# A nanobody against a DUF2922 domain-containing protein

The target is a DUF2922 domain-containing protein from Bhargavaea ginsengi.

Target sequence: MNQTLELVFKTAGGKRMTLTVDKPREGLTEAEVRQAMDEVIASGVFGTDGHPAESAEAARIVSRGVTDIITA

Starting nanobody, numbered sequentially along the chain: QVQLQESGGGLEQPGGSLRLSCATSGVTLYILSIGWYRQAPGKQRELVATFIGGNMRAYADFVEGRFTISRDNAKNTVYLQMNGLRPEDTAVYYCHAYVPPRSTHRIAHYWGQGTQVTVSS

In silico complex, binder last:
């Protein structure tokens, strides 16, 4: 099953910015995710429309499953 | 003192590929975050892809799976494989590193000089 981790931030100016992490490690903890998001905010270089990320809004695993209805 | 040197830019056709390299030098401490940003003329600099939180590879939404960040620690080099290039990918691509400040060094952010990527329309 293919998984990505979406990190959602609120920026100055009221917009959202999403970073997508590919192939998140199995067993990734909330603490590790929060630390990564804090680093994104602290760096000051991540943002949208010239407004840096100010706070973490959400972090979620997104899974895509495929079930073939027709197989050879 | 951390130095970043980008290379690998050039002119490509839509749908083409390029691989950018960012060679790092002068680092005696672990780089906590390293990645790629881009800036087109008259536009704001924006994240493309970066390593964060150790080994997490993070991408901006517009990448849409077309680019892959990777690194070779033996060569102190970070790469951006760019596939499916589009005219809107035209920009100067910059390498950026975040290195924790030490008591005698307060600058934590380092930028390369940039490498131009041009995708014909």
């Amino acid at each position: 099953m293919n998984q990505t981790l979406e990190l959602v931030f609120k920026t100055a100016g009221g917009k959202r910015m999403t970073l997508t992490v590919d192939k998140p490690r199995e067993g990734l903890t909330e603490a590790e995710v929060r630390q990564a998001m804090d680093e994104v905010i602290a760096s000051g270089v991540f943002g949208t429309d010239g407004h840096p990320a100010e706070s973490a809004e959400a972090a979620r695993i997104v899974s895509r499953g495929v079930t073939d209805i027709i197989t050879a | 003192q951390v130095q970043l040197q980008e290379s690998g830019g050039g002119l490509e056709q839509p749908g083409g590929s390029l691989r950018l390299s960012c060679a790092t030098s002068g680092v005696t401490l672990y780089i906590l975050s390293i990645g790629w940003y881009r800036q087109a003329p008259g536009k704001q600099r924006e994240l493309v892809a970066t390593f964060i939180g150790g080994n997490m590879r993070a991408y901006a939404d517009f990448v849409e799976g077309r680019f892959t960040i990777s690194r070779d620690n033996a060569k102190n080099t970070v790469y951006l494989q760019m596939n499916g290039l589009r005219p809107e990918d035209t920009a100067v691509y910059y390498c950026h590193a975040y290195v924790p400040p030490r008591s005698t060094h307060r600058i934590a952010h380092y930028w390369g000089q940039g490498t131009q990527v041009t995708v014909s329309s």

All structures and outcomes here are model predictions, and none comes from an experiment.

## CDR2 and the target's strand

Q: What does A to S at position 58, in the binder's CDR2, do?

A: The variant is predicted to bind worse than the start. A58 rests against target L19, and with serine the model finds no reliable pose. A hydroxyl may be unwelcome beside this hydrophobic side chain.

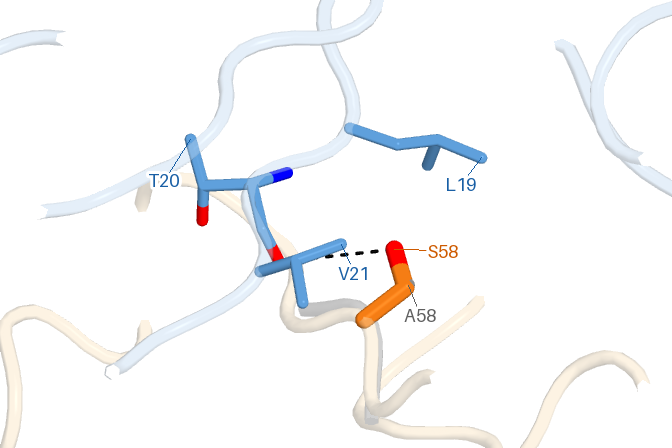
A to S at position 58 near target L19, T20 and V21, with the old side chain gray, the new one orange and target residues blue. The close-ups each come from a single predicted structure, whose polar contacts are dashed; the description keeps to bonds found in a majority of the models.

Q: How does Y to V at position 59, next door, fare?

A: It underperforms in silico. Y59 makes a backbone hydrogen bond with target T20, and both touches and hydrogen-bonds to target D22. Valine leaves the pose uncertain, perhaps because it lacks tyrosine's reach and hydroxyl.

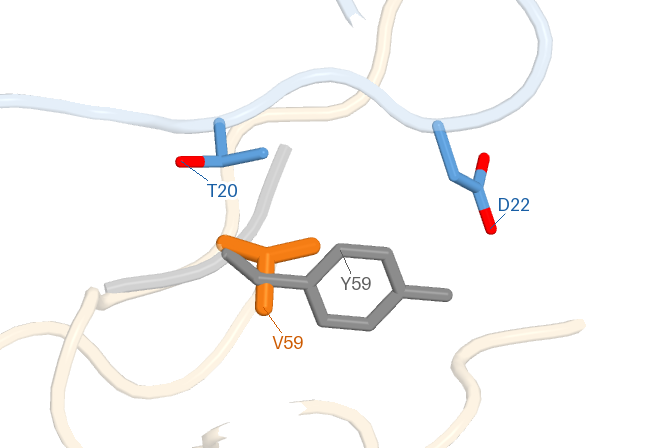
Y to V at position 59, laid onto the earlier pose, with target T20 and D22.

Q: And A to D at position 58?

A: Predicted binding is weaker, with no dependable pose. Both polar replacements suggest that the spot beside target L19 prefers a nonpolar group. The start remains the best design so far.

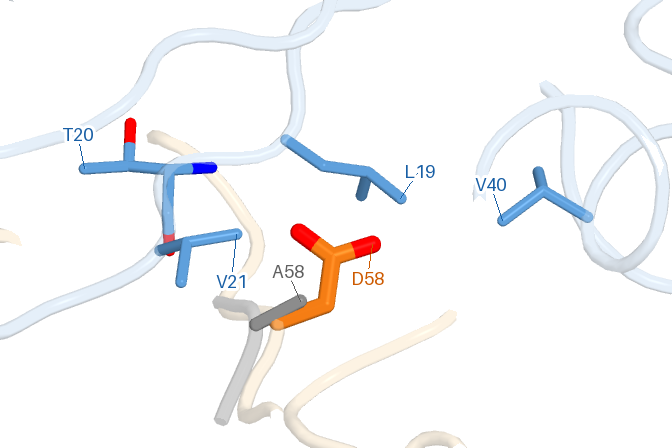
A to D at position 58, laid onto the earlier pose, with target L19, T20, V21 and V40.

## CDR1, CDR2 and the target's helix

Q: What follows from S to I at position 33, in CDR1, with G to S at position 53, in CDR2?

A: The variant is far superior by the score, and both mutations are carried forward. S33 had no stable contact, whereas I33 packs against target F46. G53 only grazed target E39, whereas S53 hydrogen-bonds to it and sits against target A36. Binder Q44 and L47 lose contacts with target G50 and L19. Added hydrophobic burial and a partner for the glutamate could both help, but their shares are unknown.

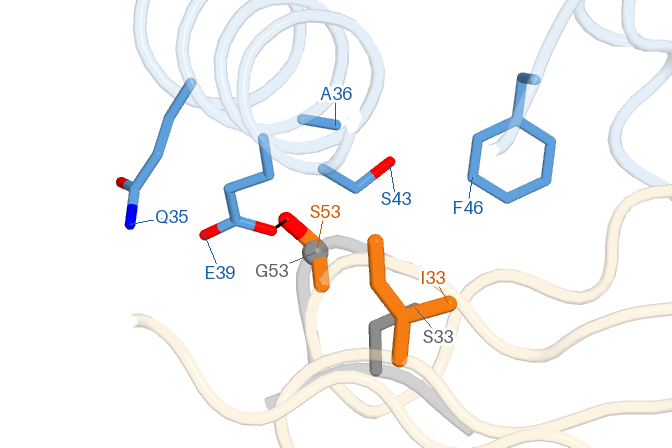
S to I at position 33 and G to S at position 53, with target A36, E39 and F46.

Q: What about L to H at position 32, M to L at position 56 and R to I at position 57?

A: Predicted binding is about unchanged, so none is kept. H32 touches target E39 as leucine did. L56 retains methionine's contacts with target V21 and L28, though not A36. I57 gives up arginine's salt bridge and backbone bond to target D22, but also removes a positive charge near target K23. These effects may offset one another.

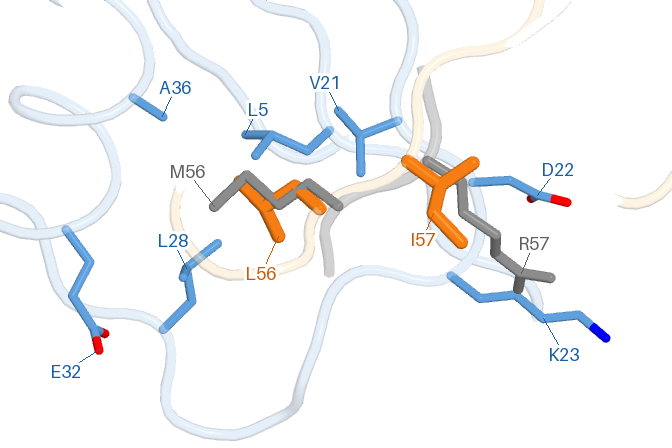
M to L at position 56 and R to I at position 57, with target V21, D22, K23, L28 and A36.

Q: How do M to G at position 56 and R to N at position 57 compare?

A: This pair underperforms badly in silico, and the model cannot place the binder with confidence. Glycine has no side chain to cover target V21, L28 and A36, and asparagine cannot form the salt bridge. Since the previous variant tolerated losing arginine, the missing methionine is the likelier cause.

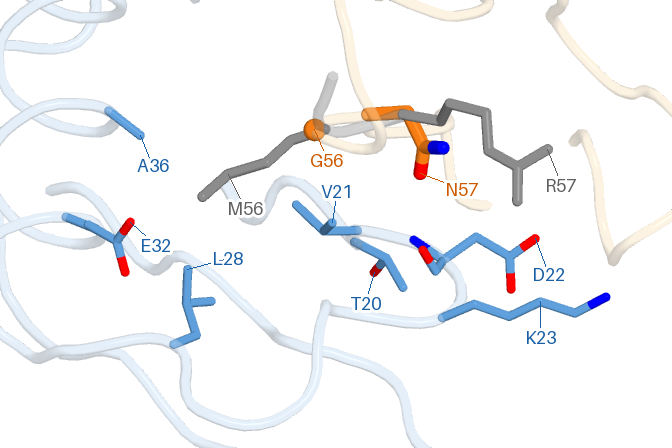
M to G at position 56 and R to N at position 57, laid onto the earlier pose, with target V21, D22, L28 and A36.

Q: What happens with I to V at position 33 and S to T at position 53?

A: The variant is predicted to bind far worse and has no trustworthy pose. Valine may fall short of target F46, or threonine's extra methyl may crowd target A36 and disturb the bonding to E39. The two cannot be separated here.

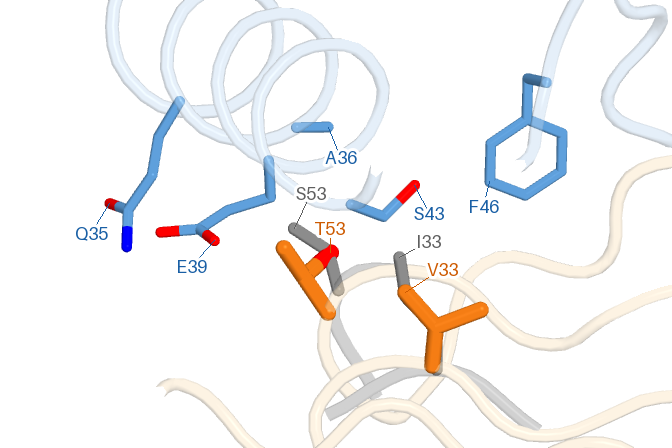
I to V at position 33 and S to T at position 53, with target A36, E39 and F46.

## CDR3 and the neighboring loops

Q: What is the effect of H to N at position 109, in CDR3?

A: It outperforms the best design so far in silico and is kept. Asparagine preserves histidine's hydrogen bond to the backbone of target S43, while its packing shifts from S43 to target V45, which binder Y37 leaves. Binder I33 and Y98 gain contacts with target E39 and A42. The smaller side chain may let the helix settle closer.

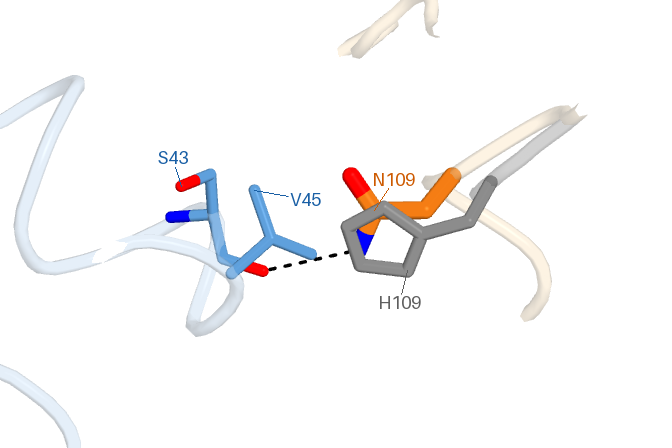
H to N at position 109, with target S43 and V45.

Q: What does R to I at position 57 do alone?

A: It is level by the score and is not adopted. By now R57 holds target D22 only through its backbone, which isoleucine does too. Binder Y59 loses its backbone bond to target T20 at no evident cost.

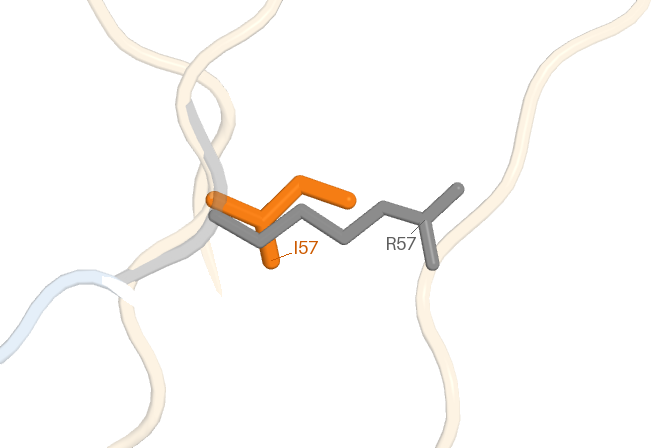
R to I at position 57, with no target residue close enough to draw.

Q: How do I to W at position 52 and M to Y at position 56, both in CDR2, fare?

A: Predicted binding is much weaker, and no convincing pose emerges. I52 lay against target V40, and M56 against target V21, L28 and A36. Two large, rigid rings may not fit where aliphatic chains did.

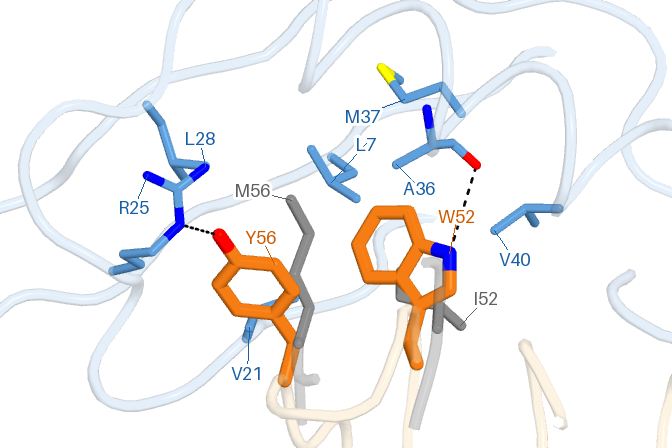
I to W at position 52 and M to Y at position 56, with target V21, L28, A36 and V40.

Q: What about L to K at position 32, in CDR1?

A: It performs about equally in silico and is not kept. Lysine touches target E39 just as leucine does, without forming a salt bridge. Opposite charges in proximity do not guarantee a gain.

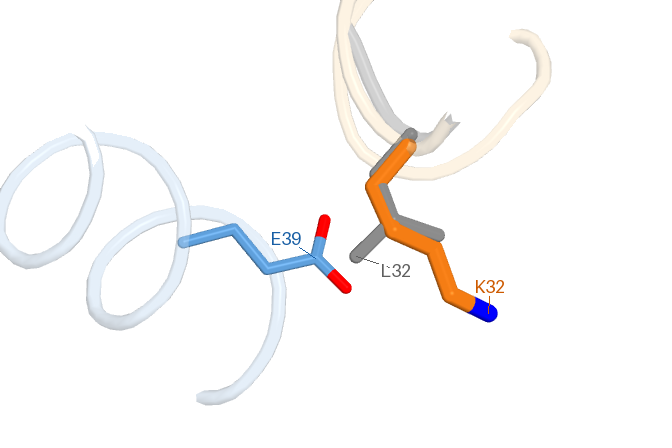
L to K at position 32, with target E39.

Q: And R to I at position 57 with R to Y at position 102, in CDR3?

A: The variant is predicted to bind about as well, and is set aside. Neither residue at position 102 holds a lasting contact, and I57 keeps the backbone bond to target D22. Binder I52 gains contact with target A36 and S53 gains a hydrogen bond to target E39, while Y59 again loses its bond to target T20.

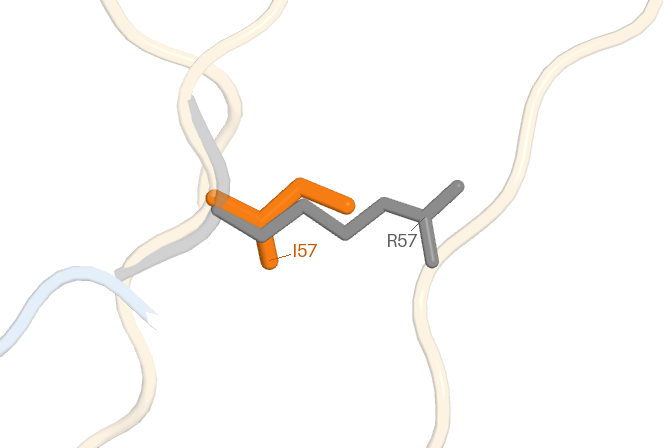
R to I at position 57, with no target residue near enough to draw.

## Across the helix face

Q: What comes of S to L at position 53 with Y to W at position 59?

A: The variant is far inferior by the score. L53 reaches target L28, E32 and A36 but loses serine's bond to E39. W59 keeps the backbone bond to target T20 and leans on T20 instead of D22. Binder I52 and M56 lose target V40 and A36, suggesting that the added bulk displaces CDR2.

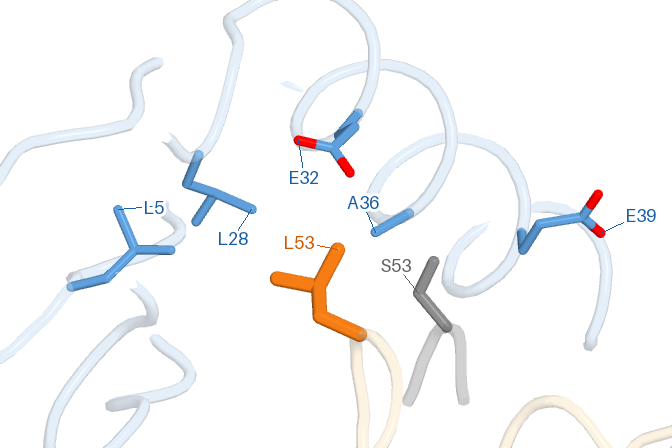
S to L at position 53, with target L28, E32, A36 and E39.

Q: What do I to R at position 33 and T to R at position 50, in CDR2, do?

A: Together they are predicted to bind worse. R33 forms a salt bridge with target E39, and R50 touches target V45, but both abandon target F46. Binder S53 also loses its bond to E39. The new charge pair apparently cannot repay these losses.

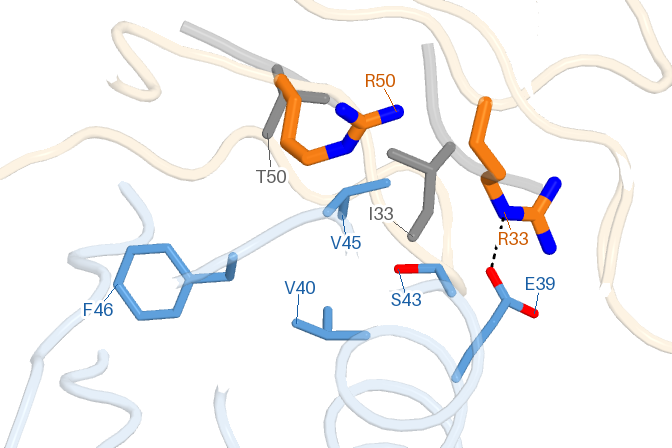
I to R at position 33 and T to R at position 50, with target E39, V45 and F46.

Q: How about I to S at position 33 with Y to F at position 98, in CDR3?

A: Predicted binding is far weaker. Serine loses contact with target E39 and only brushes F46, and binder N109 slips off target V45. F98 keeps tyrosine's contacts with target A42 and S43, which points to the loss of isoleucine as the likelier cause.

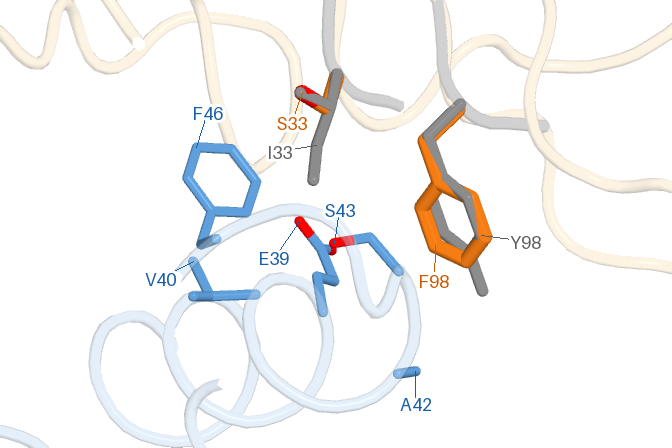
I to S at position 33 and Y to F at position 98, with target E39, A42, S43 and F46.

Q: What does N to L at position 109 change?

A: It underperforms by a wide margin in silico. Leucine hardly reaches target S43 and loses the contact with V45. Unlike histidine and asparagine, its side chain cannot hydrogen-bond to the S43 backbone, which probably explains the drop.

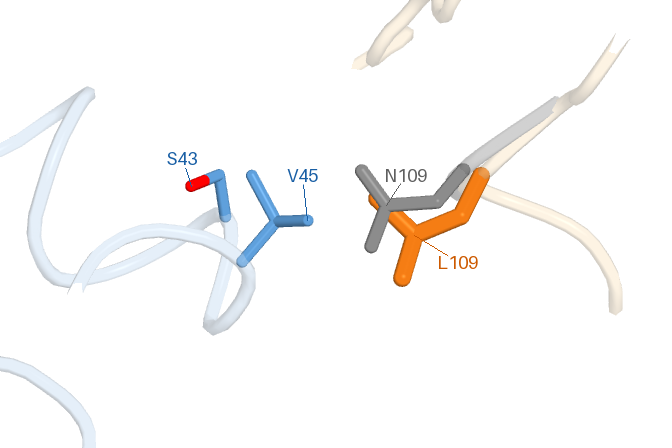
N to L at position 109, with target S43 and V45.

## CDR2 and CDR3

Q: What follows from I to L at position 52, R to I at position 57 and Y to F at position 98?

A: The variant is predicted to bind better, and all three are carried forward. Each keeps its predecessor's contacts: L52 with target V40, I57 with the D22 backbone, and F98 with A42 and S43. Binder I33 now also reaches target V40, S53 changes how it bonds to target E39, and M56 leaves target A36. Hydrophobic packing may fit better, though the contacts do not single out a cause.

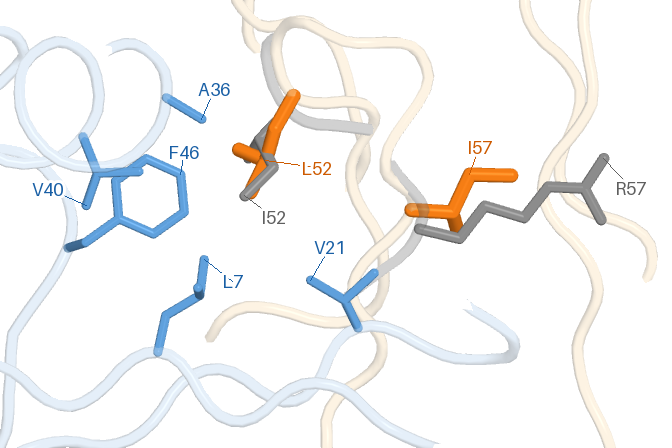
I to L at position 52 and R to I at position 57, with target V21, A36, V40 and F46.

Q: What about N to D at position 55, P to R at position 100 and R to E at position 106?

A: Predicted binding hardly moves, and none is kept. These CDR2 and CDR3 positions make no persistent target contact before or after, so their charges probably matter little.

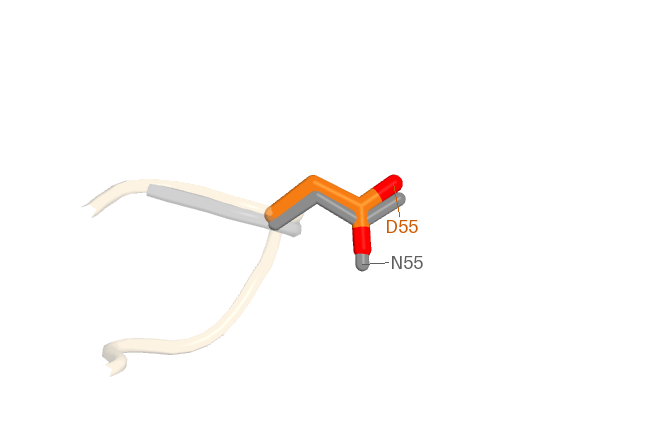
N to D at position 55, with no target residue close enough to draw.

Q: How do G to T at position 54, I to T at position 57 and Y to N at position 59 fare?

A: The variant is greatly inferior by the score. T54 loses glycine's faint contact with target R25 and L28. T57 and N59 only skim the strand, losing the backbone bonds to target D22 and T20, and binder S53 leaves target A36. CDR2 seems to peel away, though no single mutation can be blamed.

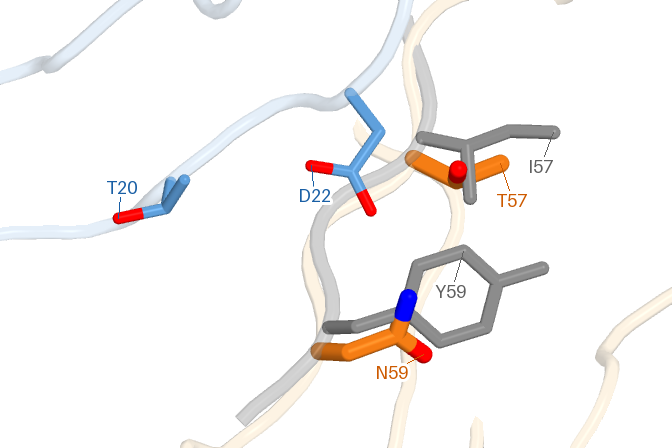
I to T at position 57 and Y to N at position 59, with target T20 and D22.

## What this target wants from a binder

The best design overall carries I33, L52, S53, I57, F98 and N109. It is predicted to bind far better than the start, with a confidently modelled interface.

Final sequence: QVQLQESGGGLEQPGGSLRLSCATSGVTLYILIIGWYRQAPGKQRELVATFLSGNMIAYADFVEGRFTISRDNAKNTVYLQMNGLRPEDTAVYYCHAFVPPRSTHRIANYWGQGTQVTVSS

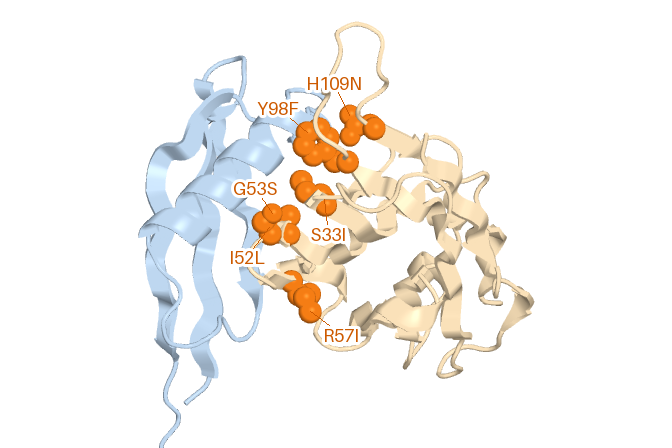
The final complex, with the target pale blue, the binder pale orange and side chains that differ from the start as orange spheres.

The predictions favor hydrophobic cover for target V40 and F46, supplied by binder I33 and L52 with help from L47 and T50. They favor a medium aliphatic chain at position 56, methionine or leucine, against target V21 and L28, and an aromatic ring at position 98 against target A42 and S43. Binder Y37, H96 and W111 surround target V45.

The favored polar contacts come from compact side chains: serine at position 53 for target E39, and asparagine at position 109 for the S43 backbone. CDR2 also pairs backbone to backbone with target T20 and D22, with tyrosine preferred at position 59 and no need for arginine at 57.

The predictions argue against polar residues at position 58, leucine at 109, and trading F46 packing for a salt bridge. Variants that shrink position 33, remove the side chain at 56, enlarge 53, or put rings at both 52 and 56 also fare poorly, though each is tested only as a combination of mutations.